The target was the energy transducer TonB from Shewanella, possibly just one domain of it: MKLALILCAFAFAISGCQSTSPQTNAAATQYVDLTQASSQEMASYWVLKHREEPRYPVEMAKNFEAGCVKLLLAINADGKVDYVKLLQSYPQDVFDFASAEAVGKWRWTAASSNPQHQPVLTIVDLSFKTSGSRNLKQWQQHCGTAS

The starting binder was a nanobody (VHH): QVQLVESGGGLVQAGDSLRLSCAASGRTSSDDSMGWFRQALGKEREFVAVINWSGGSTYYTDSVKGRFTISRDNAKNTVYLQMNSLKPEDTAVYYCARADFRILYIGSGADAMDYWGQGTQVTVSS

Structure prediction before any mutation:
Amino acid sequence: MKLALILCAFAFAISGCQSTSPQTNAAATQYVDLTQASSQEMASYWVLKHREEPRYPVEMAKNFEAGCVKLLLAINADGKVDYVKLLQSYPQDVFDFASAEAVGKWRWTAASSNPQHQPVLTIVDLSFKTSGSRNLKQWQQHCGTAS
Amino acid sequence: QVQLVESGGGLVQAGDSLRLSCAASGRTSSDDSMGWFRQALGKEREFVAVINWSGGSTYYTDSVKGRFTISRDNAKNTVYLQMNSLKPEDTAVYYCARADFRILYIGSGADAMDYWGQGTQVTVSS
């Protein structure tokens, strides 16, 4: 008569899986990539509700300098901007901050054709031009093909 | 292959300073961003700070402004987080992260980042 004490041998602490790497959980947001989509397709997902205008940088306005910025935006399920990436700008490093500061505050409403509030990636093009801009030829060369 | 290796974590007392380092290898773009996120026990990973490769512009979450400073040594492909006036609520695993493009704004998401380090523990005792 001997006790069967080995029931605890089943404490297979498969806790080896417990050394969770922080990476194992990154349930990344699944954005619909609309970066190549038409404006009509983008409008079938999200419609701009609140548009804050970028501030024209004071020195550029004083000097009548024009430019443009092309941005990638991530719009989340709440219609807020998760992040902004710079794709192109002219002049380099001039209008980038003003553009992003404004765009980060934009708010979007899900279109009726997007009832699931699917997050999206989209492109936003911003132009900085006044009627008296001195660099219009250069502006047209770098920015004139932006849609 | 982009790899990110954090160092400099440890146990400190409230009010102390600590400097984290993140060495990057396998650069994929000259116009990228690197930053720091943190995850306290039982909480979601949150944004701390980001710096762009060119231009050196920086962005911080509100709770660390004025206390933390992000900087970058481009020649060494290394990013630093100087953490001053540490508080117990700064206790977390700190992750270095990298994105292939210049990030100009981060709202609420870690999804801006393409590559992640393994993390380094920072513990601030009261």
């Amino acid at each position: 008569m001997k006790l069967a004490l080995i029931l605890c041998a089943f404490a297979f602490a498969i806790s080896g899986c417990q050394s969770t790497s922080p990476q194992t959980n990154a349930a990344a947001t699944q954005y619909v990539d609309l970066t190549q989509a038409s404006s009509q397709e983008m409008a079938s997902y999200w419609v701009l509700k609140h548009r804050e205008e970028p501030r024209y940088p004071v020195e550029m306005a004083k000097n009548f300098e024009a430019g443009c910025v092309k941005l990638l935006l991530a719009i989340n399920a709440d219609g807020k901007v998760d992040y902004v990436k710079l794709l192109q700008s002219y002049p380099q490093d001039v209008f980038d901050f003003a553009s992003a500061e404004a765009v980060g505050k934009w708010r979007w409403t899900a279109a009726s054709s997007n009832p699931q509030h699917q997050p999206v990636l989209t492109i936003v093009d911003l132009s900085f031009k006044t009627s008296g801009s001195r660099n219009l030829k250069q502006w047209q060369q770098h920015c004139g093909t932006a849609s | 292959q982009v790899q990110l290796v954090e160092s400099g974590g440890g146990l400190v007392q409230a009010g102390d300073s600590l400097r984290l380092s993140c060495a990057a290898s396998g650069r994929t773009s000259s116009d990228d961003s690197m930053g720091w996120f943190r995850q306290a026990l039982g909480k979601e990973r949150e944004f701390v700070a980001v710096i762009n490769w060119s231009g050196g512009s920086t962005y911080y979450t509100d709770s660390v402004k004025g206390r933390f400073t992000i900087s970058r040594d481009n020649a060494k492909n290394t990013v630093y987080l100087q953490m001053n006036s540490l508080k117990p609520e700064d206790t977390a695993v700190y992750y270095c992260a990298r994105a292939d493009f210049r990030i100009l704004y981060i709202g609420s998401g870690a999804d801006a980042m393409d590559y992640w380090g393994q993390g380094t523990q920072v513990t601030v005792s009261s």

The site centered on the target's strand from Asp82 to Leu87, with Lys80 and Val81 leading into it, Tyr31 nearby, and a helical face bearing Asp96, Phe97, Ala100 and Gly104. The nanobody's CDR3 loop lay along the strand, pairing backbone to backbone with Asp82, Val84 and Leu86.

All structures and binding outcomes here were computed, and none was measured in an experiment. Numbering is sequential along each chain and follows no antibody scheme. Replacements are always in the binder, and the residues they touch are the target's. Each variant was built on, and compared with, the best design so far, called the incumbent.

The first variant combined Ile103Arg and Ile106Phe in CDR3. Ile103 had rested against Lys85, while Ile106 had grazed Asp82 and Tyr83. Predicted affinity was lower, and no reliable binding geometry emerged. An arginine beside the target's Lys85 may have been repelled, though the phenylalanine could also have contributed.

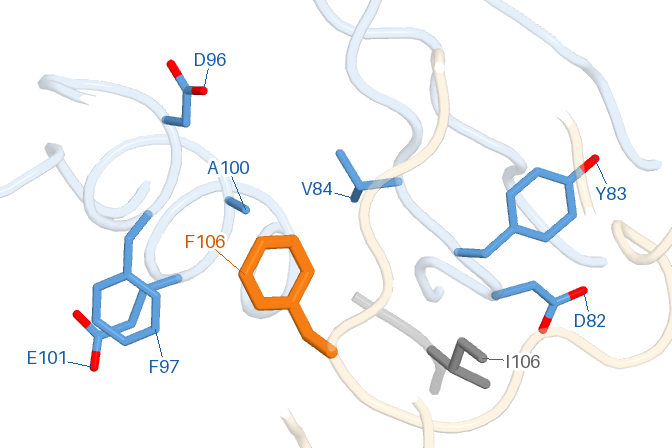
Ile106Phe is overlaid on the incumbent's pose near target Asp82, Tyr83 and Val84, with the old side chain gray, the new one orange and the target blue. Here and below, any dashes link polar atoms that lie close in one sampled model; the text follows the consensus of the predictions, so the two can differ.

Leu104Pro, Tyr105Glu and Asp111Asn came next. Leu104 had contacted Leu86, Asp96 and Ala100, and Tyr105 had covered Val81, Tyr83, Val84 and Gly104; both paired with the Val84 backbone. Asp111 had touched Thr29 and Tyr31. The set was predicted to be very damaging, and the variant could not be placed with confidence. Proline lacks the amide hydrogen used in strand pairing, and glutamate probably suited the nonpolar patch poorly.

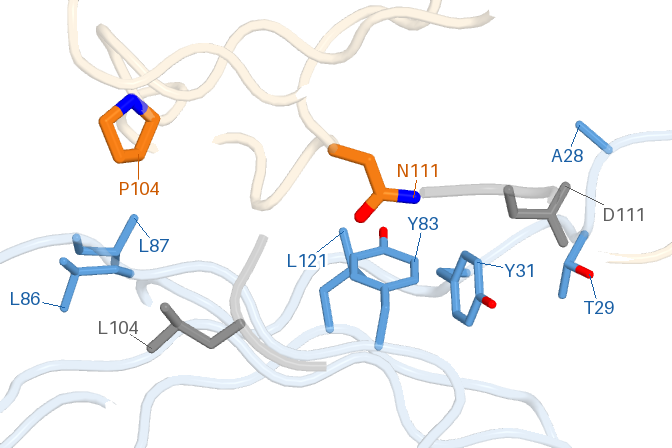
Leu104Pro and Asp111Asn are overlaid on the incumbent's pose, with target Thr29, Tyr31, Tyr83 and Leu86.

Gly107Arg and Ser108Gly changed two residues that had hydrogen-bonded to Asp82, Gly107 through the backbone. Predicted affinity was much higher, and this variant became the incumbent. Arg107 kept the backbone bond and added packing and a salt bridge with Asp82, despite nearby Lys80. Gly108 also paired with the Asp82 backbone, and binder Ile106 settled against Tyr83. Charge pairing and glycine's flexibility may both have helped.

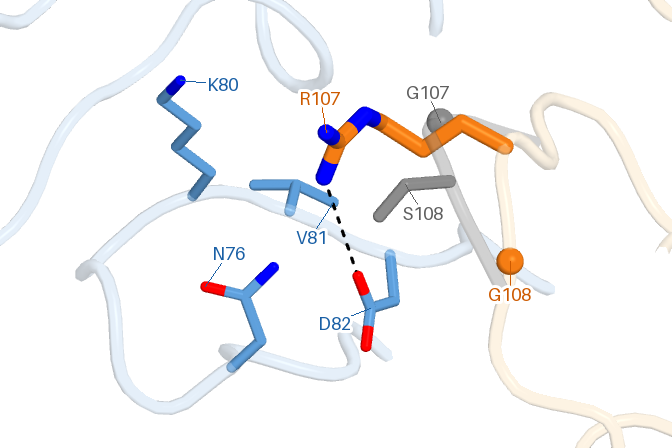
Gly107Arg and Ser108Gly are shown beside target Lys80, Val81 and Asp82.

Another variant carried Phe101Tyr, Arg107Phe and Asp114Tyr. Phe101 had lain against Lys85 and Leu87, while Arg107 and Asp114 had formed salt bridges with Asp82 and Lys85, respectively. It was a far poorer predicted binder. The nanobody shifted, neither tyrosine held a lasting contact, and Phe107 reached Gly104. Binder Arg102 also lost its salt bridges to Asp93 and Asp96, so weakened charge pairing was a plausible cause.

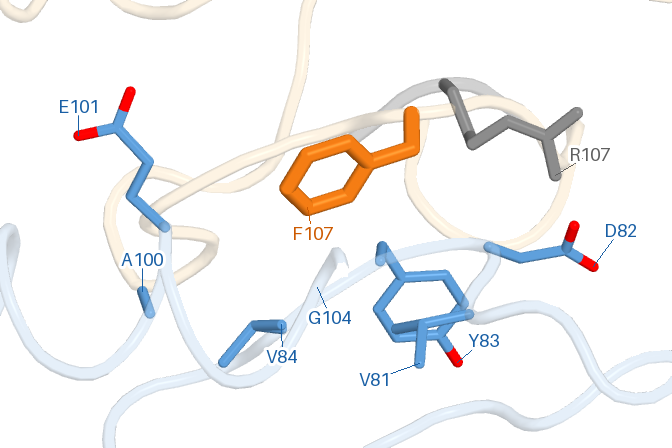
Arg107Phe is shown with target Val81, Asp82 and Gly104.

Ser57Gly in CDR2 was tried with Ile103Pro and Asp111Gln. Ser57 had brushed Phe97, Ile103 had leaned on Lys85, and Asp111 now touched Tyr31 and hydrogen-bonded to Tyr83. Together they were predicted to destabilize the complex severely, leaving no trustworthy pose. A proline in the middle of the paired segment may have distorted it.

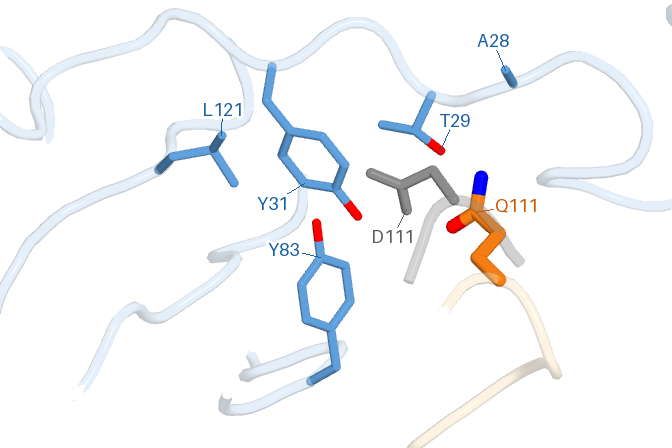
Asp111Gln is shown with target Thr29, Tyr31 and Tyr83.

Phe101Ile, Arg102Pro and Ala110Thr followed. Phe101 had contacted Lys85 and Leu87. Arg102 had paired with the Leu86 backbone and bridged to Asp93 and Asp96, while Ala110 had no regular partner. The combination was predicted to be advantageous and became the incumbent. Ile101 kept the packing, Pro102 kept the backbone bond, and Thr110 skimmed Ala28. The salt bridges from binder positions 102 and 114 disappeared, so they were evidently dispensable here. Proline, still able to accept a hydrogen bond, may have stiffened the end of the paired segment in a useful shape.

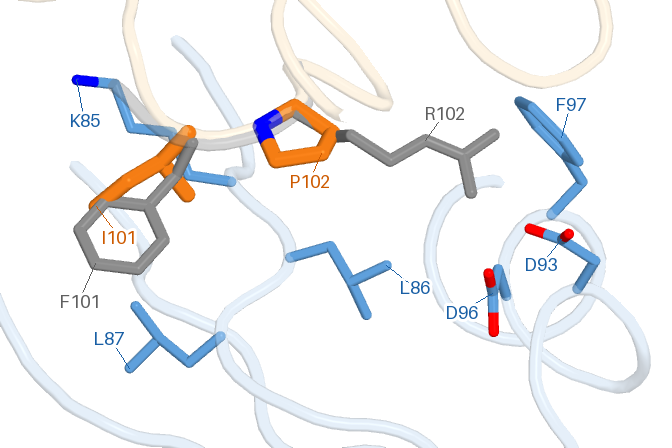
Arg102Pro and Phe101Ile are shown with target Lys85, Leu86, Leu87, Asp93 and Asp96.

The next replacements were Leu104Phe, Tyr105Ser and Asp111Tyr. Leu104 had sat among Leu86, Asp96, Phe97 and Ala100, Tyr105 between the strand and Gly104, and Asp111 against Tyr31 and Tyr83. Predicted affinity was much lower, with no dependable pose. Phenylalanine may have crowded the leucine's niche, while serine would have left the tyrosine's patch uncovered.

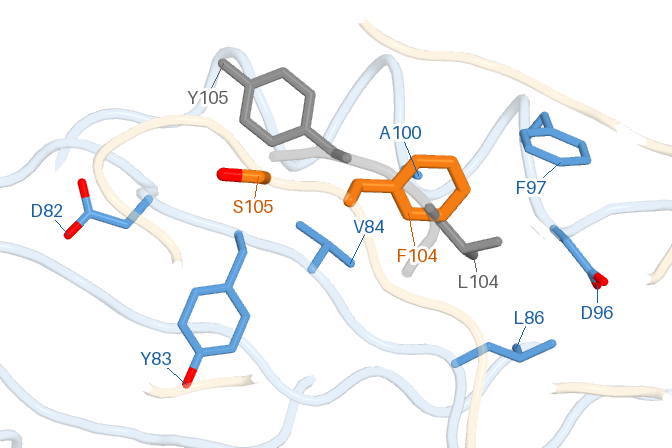
Leu104Phe and Tyr105Ser are overlaid on the incumbent's pose, with target Val84, Leu86, Phe97 and Ala100.

Arg107Asp, Gly109Asn and Asp111Lys were made together. Arg107 had contacted Lys80, Val81 and Asp82, Gly109 had lightly touched Tyr31 and Tyr83, and Asp111 had engaged both tyrosines. The changes were predicted to be very harmful. Asn109 gained hydrogen bonds to Tyr31 and Asp82, but Asp107 retained only its backbone bond, Lys111 left Tyr83, and binder Gly108 came unpaired from Asp82. Disruption of this end of the loop probably outweighed the new bonds.

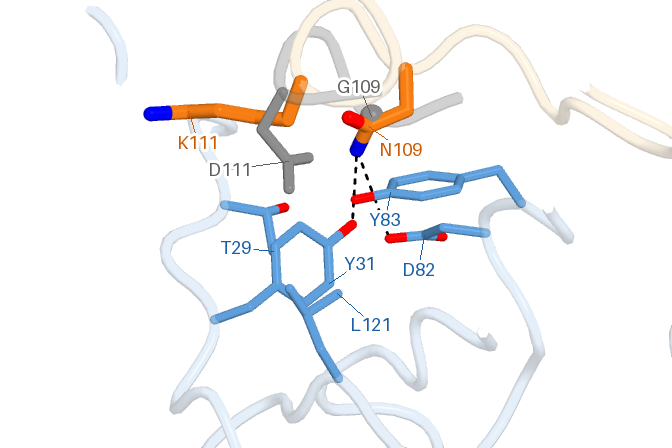
Asp111Lys and Gly109Asn are shown with target Thr29, Tyr31, Asp82 and Tyr83.

Asp31Asn in CDR1 accompanied Ile103Val and Ile106Gln. Binder Asp31 had grazed Gln92, and the isoleucines had rested on Lys85 and Tyr83, respectively. This variant was a better predicted binder and took over as the incumbent. Each new residue kept its predecessor's partner, while binder Tyr105 traded contact with Val81 for a hydrogen bond to the Gly104 backbone. That bond may have helped, but such similar contacts did not clearly explain the gain.

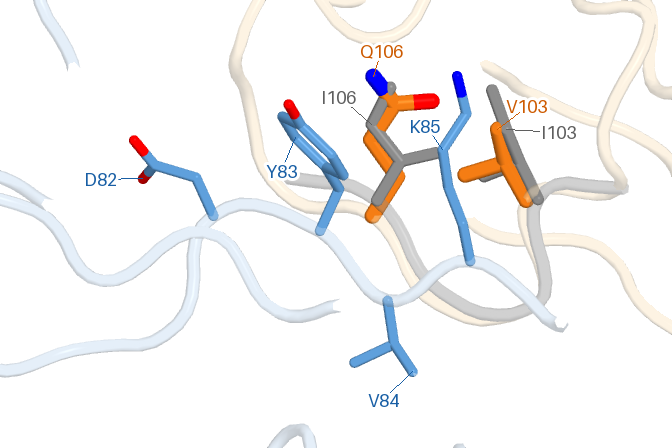
Ile103Val and Ile106Gln are shown along the target strand from Asp82 to Lys85.

Asn52Trp in CDR2 was paired with Pro102Tyr. Asn52 had touched Phe97, and Pro102 had bonded to the Leu86 backbone. Predicted affinity was far lower. Trp52 spread over Asp96, Phe97 and Ala100, and Tyr102 hydrogen-bonded to Asp93, but the nanobody moved. Binder Leu104 lost Leu86 and Asp96, and Tyr105 lost its pairing with Val84. The added bulk seemed to have displaced the central contacts.

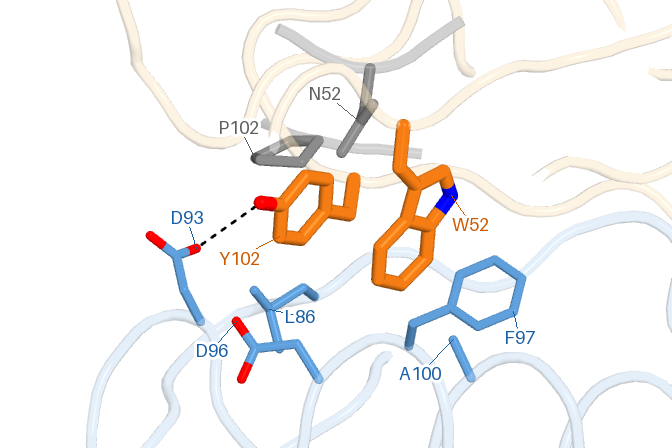
Pro102Tyr and Asn52Trp are shown with target Leu86, Asp93, Asp96, Phe97 and Ala100.

Gln106Tyr and Gly109Ile replaced a glutamine lying on Tyr83 and a glycine skirting Tyr31, Asp82 and Tyr83. The pair was predicted to destabilize the complex strongly. Both new side chains merely brushed Asp82, binder Tyr105 lost its bond to Gly104, and Asp111 left Tyr31 and neared the like-charged Asp82. The loop may have had too little room for these larger residues.

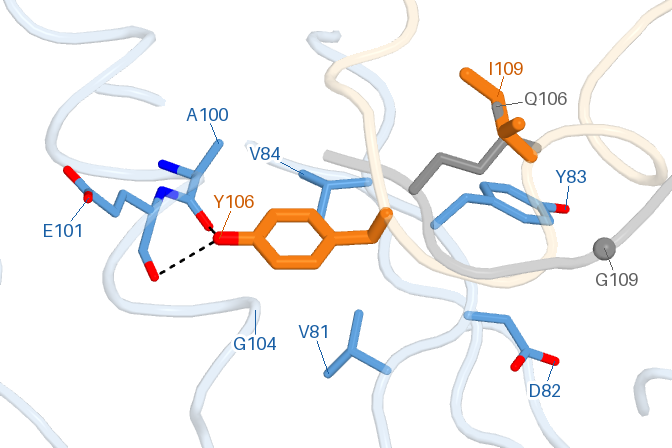
Gln106Tyr and Gly109Ile are shown with target Asp82, Tyr83 and Gly104.

Ile101Phe restored the starting residue, alongside Asp111Glu. Ile101 had contacted Lys85 and Leu87, and Asp111 had touched Tyr31 and hydrogen-bonded to Tyr83. The result was a much poorer predicted binder. Both positions kept their packing, but Glu111 lacked the hydrogen bond and binder Gly108 lost its pairing with Asp82. Glutamate's extra length may have been responsible, although the reversion could not be excluded.

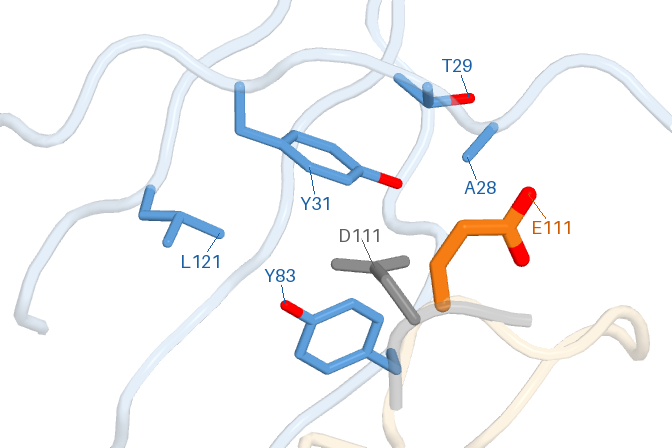
Asp111Glu is shown with target Thr29, Tyr31 and Tyr83.

Asn52Leu and Ser54Gly in CDR2 were joined by Leu104Ile. Asn52 had touched Phe97, Ser54 had no persistent contact, and Leu104 had occupied the space between strand and helix. These replacements were predicted to be harmful. Ile104 stayed paired with Val84 and touched Leu86 and Ala100, but missed Asp96 and Phe97. Binder positions 52 and 57 also let go of Phe97, suggesting that a looser hold on the helix was the cost.

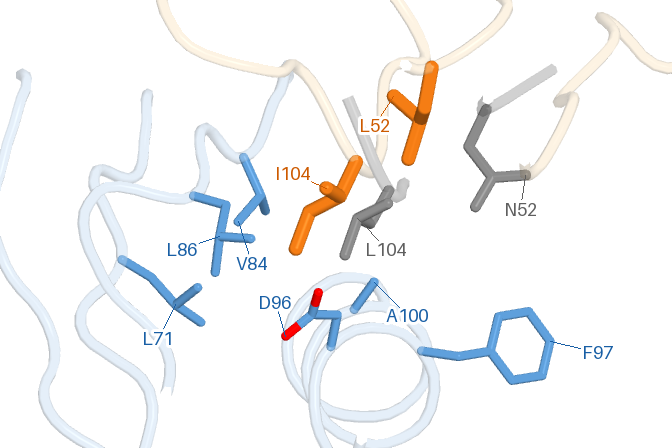
Leu104Ile and Asn52Leu are shown with target Val84, Leu86, Asp96, Phe97 and Ala100.

Asn31Ser, Leu104Gly and Ala112Gly formed another variant. Asn31 had skimmed Gln92, Leu104 had spanned Leu86 and the helix, and Ala112 had touched Tyr83 and hydrogen-bonded to Lys85 through its backbone. Predicted affinity was much lower, and the binding geometry was uncertain. Removing the leucine side chain probably emptied its niche, and two more glycines may have slackened the loop.

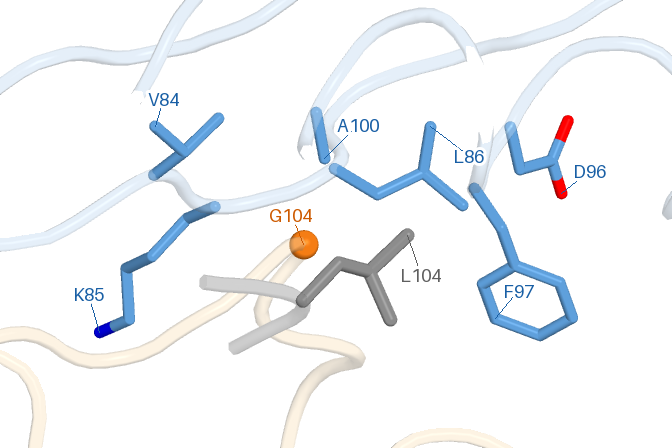
Leu104Gly is overlaid on the incumbent's pose among target Leu86, Asp96, Phe97 and Ala100.

Val103Ile and Gln106Ile, both reversions, were combined with Arg107Ser. Val103 had rested on Lys85, Gln106 on Tyr83, and Arg107 on Val81 and Asp82, near the target's positive Lys80 and Arg107. The variant was a poorer predicted binder. The isoleucines kept those partners, and Ser107 bonded to the Val81 and Asp82 backbones without the arginine's packing. Binder Tyr105 lost its bond to Gly104. Either loss may have mattered more than relief from like charges.

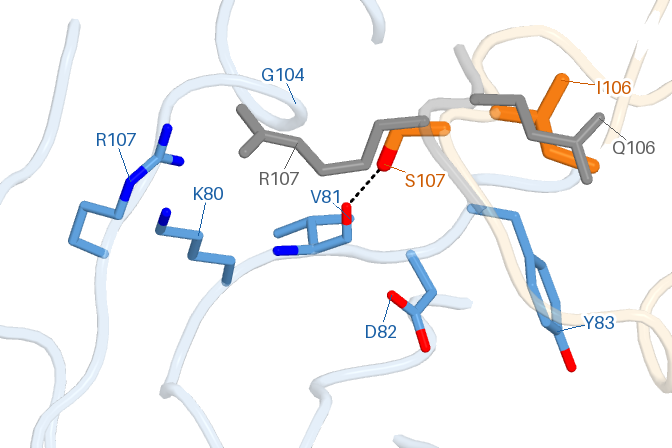
Arg107Ser and Gln106Ile are shown with target Lys80, Val81, Asp82, Tyr83 and Arg107.

The best design overall carried Asp31Asn, Phe101Ile, Arg102Pro, Ile103Val, Ile106Gln, Gly107Arg, Ser108Gly and Ala110Thr. Its interface was modelled with confidence, and its predicted affinity was far higher than that of the starting nanobody.

Its sequence was: QVQLVESGGGLVQAGDSLRLSCAASGRTSSNDSMGWFRQALGKEREFVAVINWSGGSTYYTDSVKGRFTISRDNAKNTVYLQMNSLKPEDTAVYYCARADIPVLYQRGGTDAMDYWGQGTQVTVSS

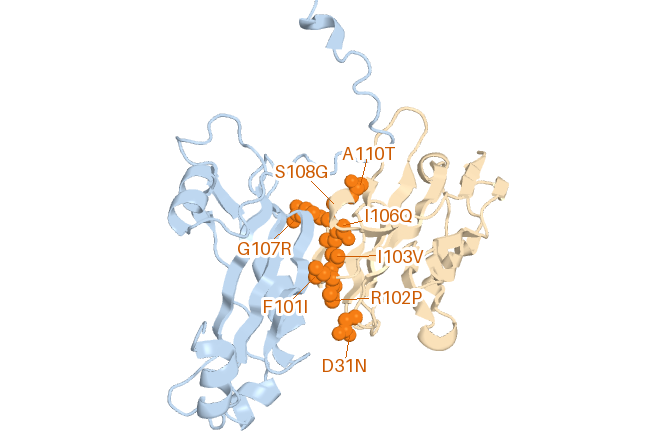
The whole final complex is shown with the target pale blue, the binder pale orange and the side chains that differ from the start as orange spheres.

Because replacements always came in groups, their individual roles remained inferences. The predictions favored a CDR3 whose backbone paired with the target's Leu86, Val84 and Asp82 through binder positions 102, 104, 105, 107 and 108. On that scaffold they favored leucine at 104 between strand and helix, tyrosine at 105 reaching Gly104, and a short aspartate at 111 bonding to Tyr83. Arginine at 107 followed by glycines suited the region around Asp82. Aliphatic residues at 101 and 103 lay well against Lys85, with proline between them, while glutamine at 106 and alanine at 112 met Tyr83. Small polar residues at 52 and 57 kept contact with Phe97.

The predictions disfavored variants with proline at 103 or 104, positive charge at 103, added bulk at 52, 106 or 109, or any of the tested departures from Leu104, Tyr105, Arg107 and Asp111. Extra contacts were not favored when they came at the expense of backbone pairing.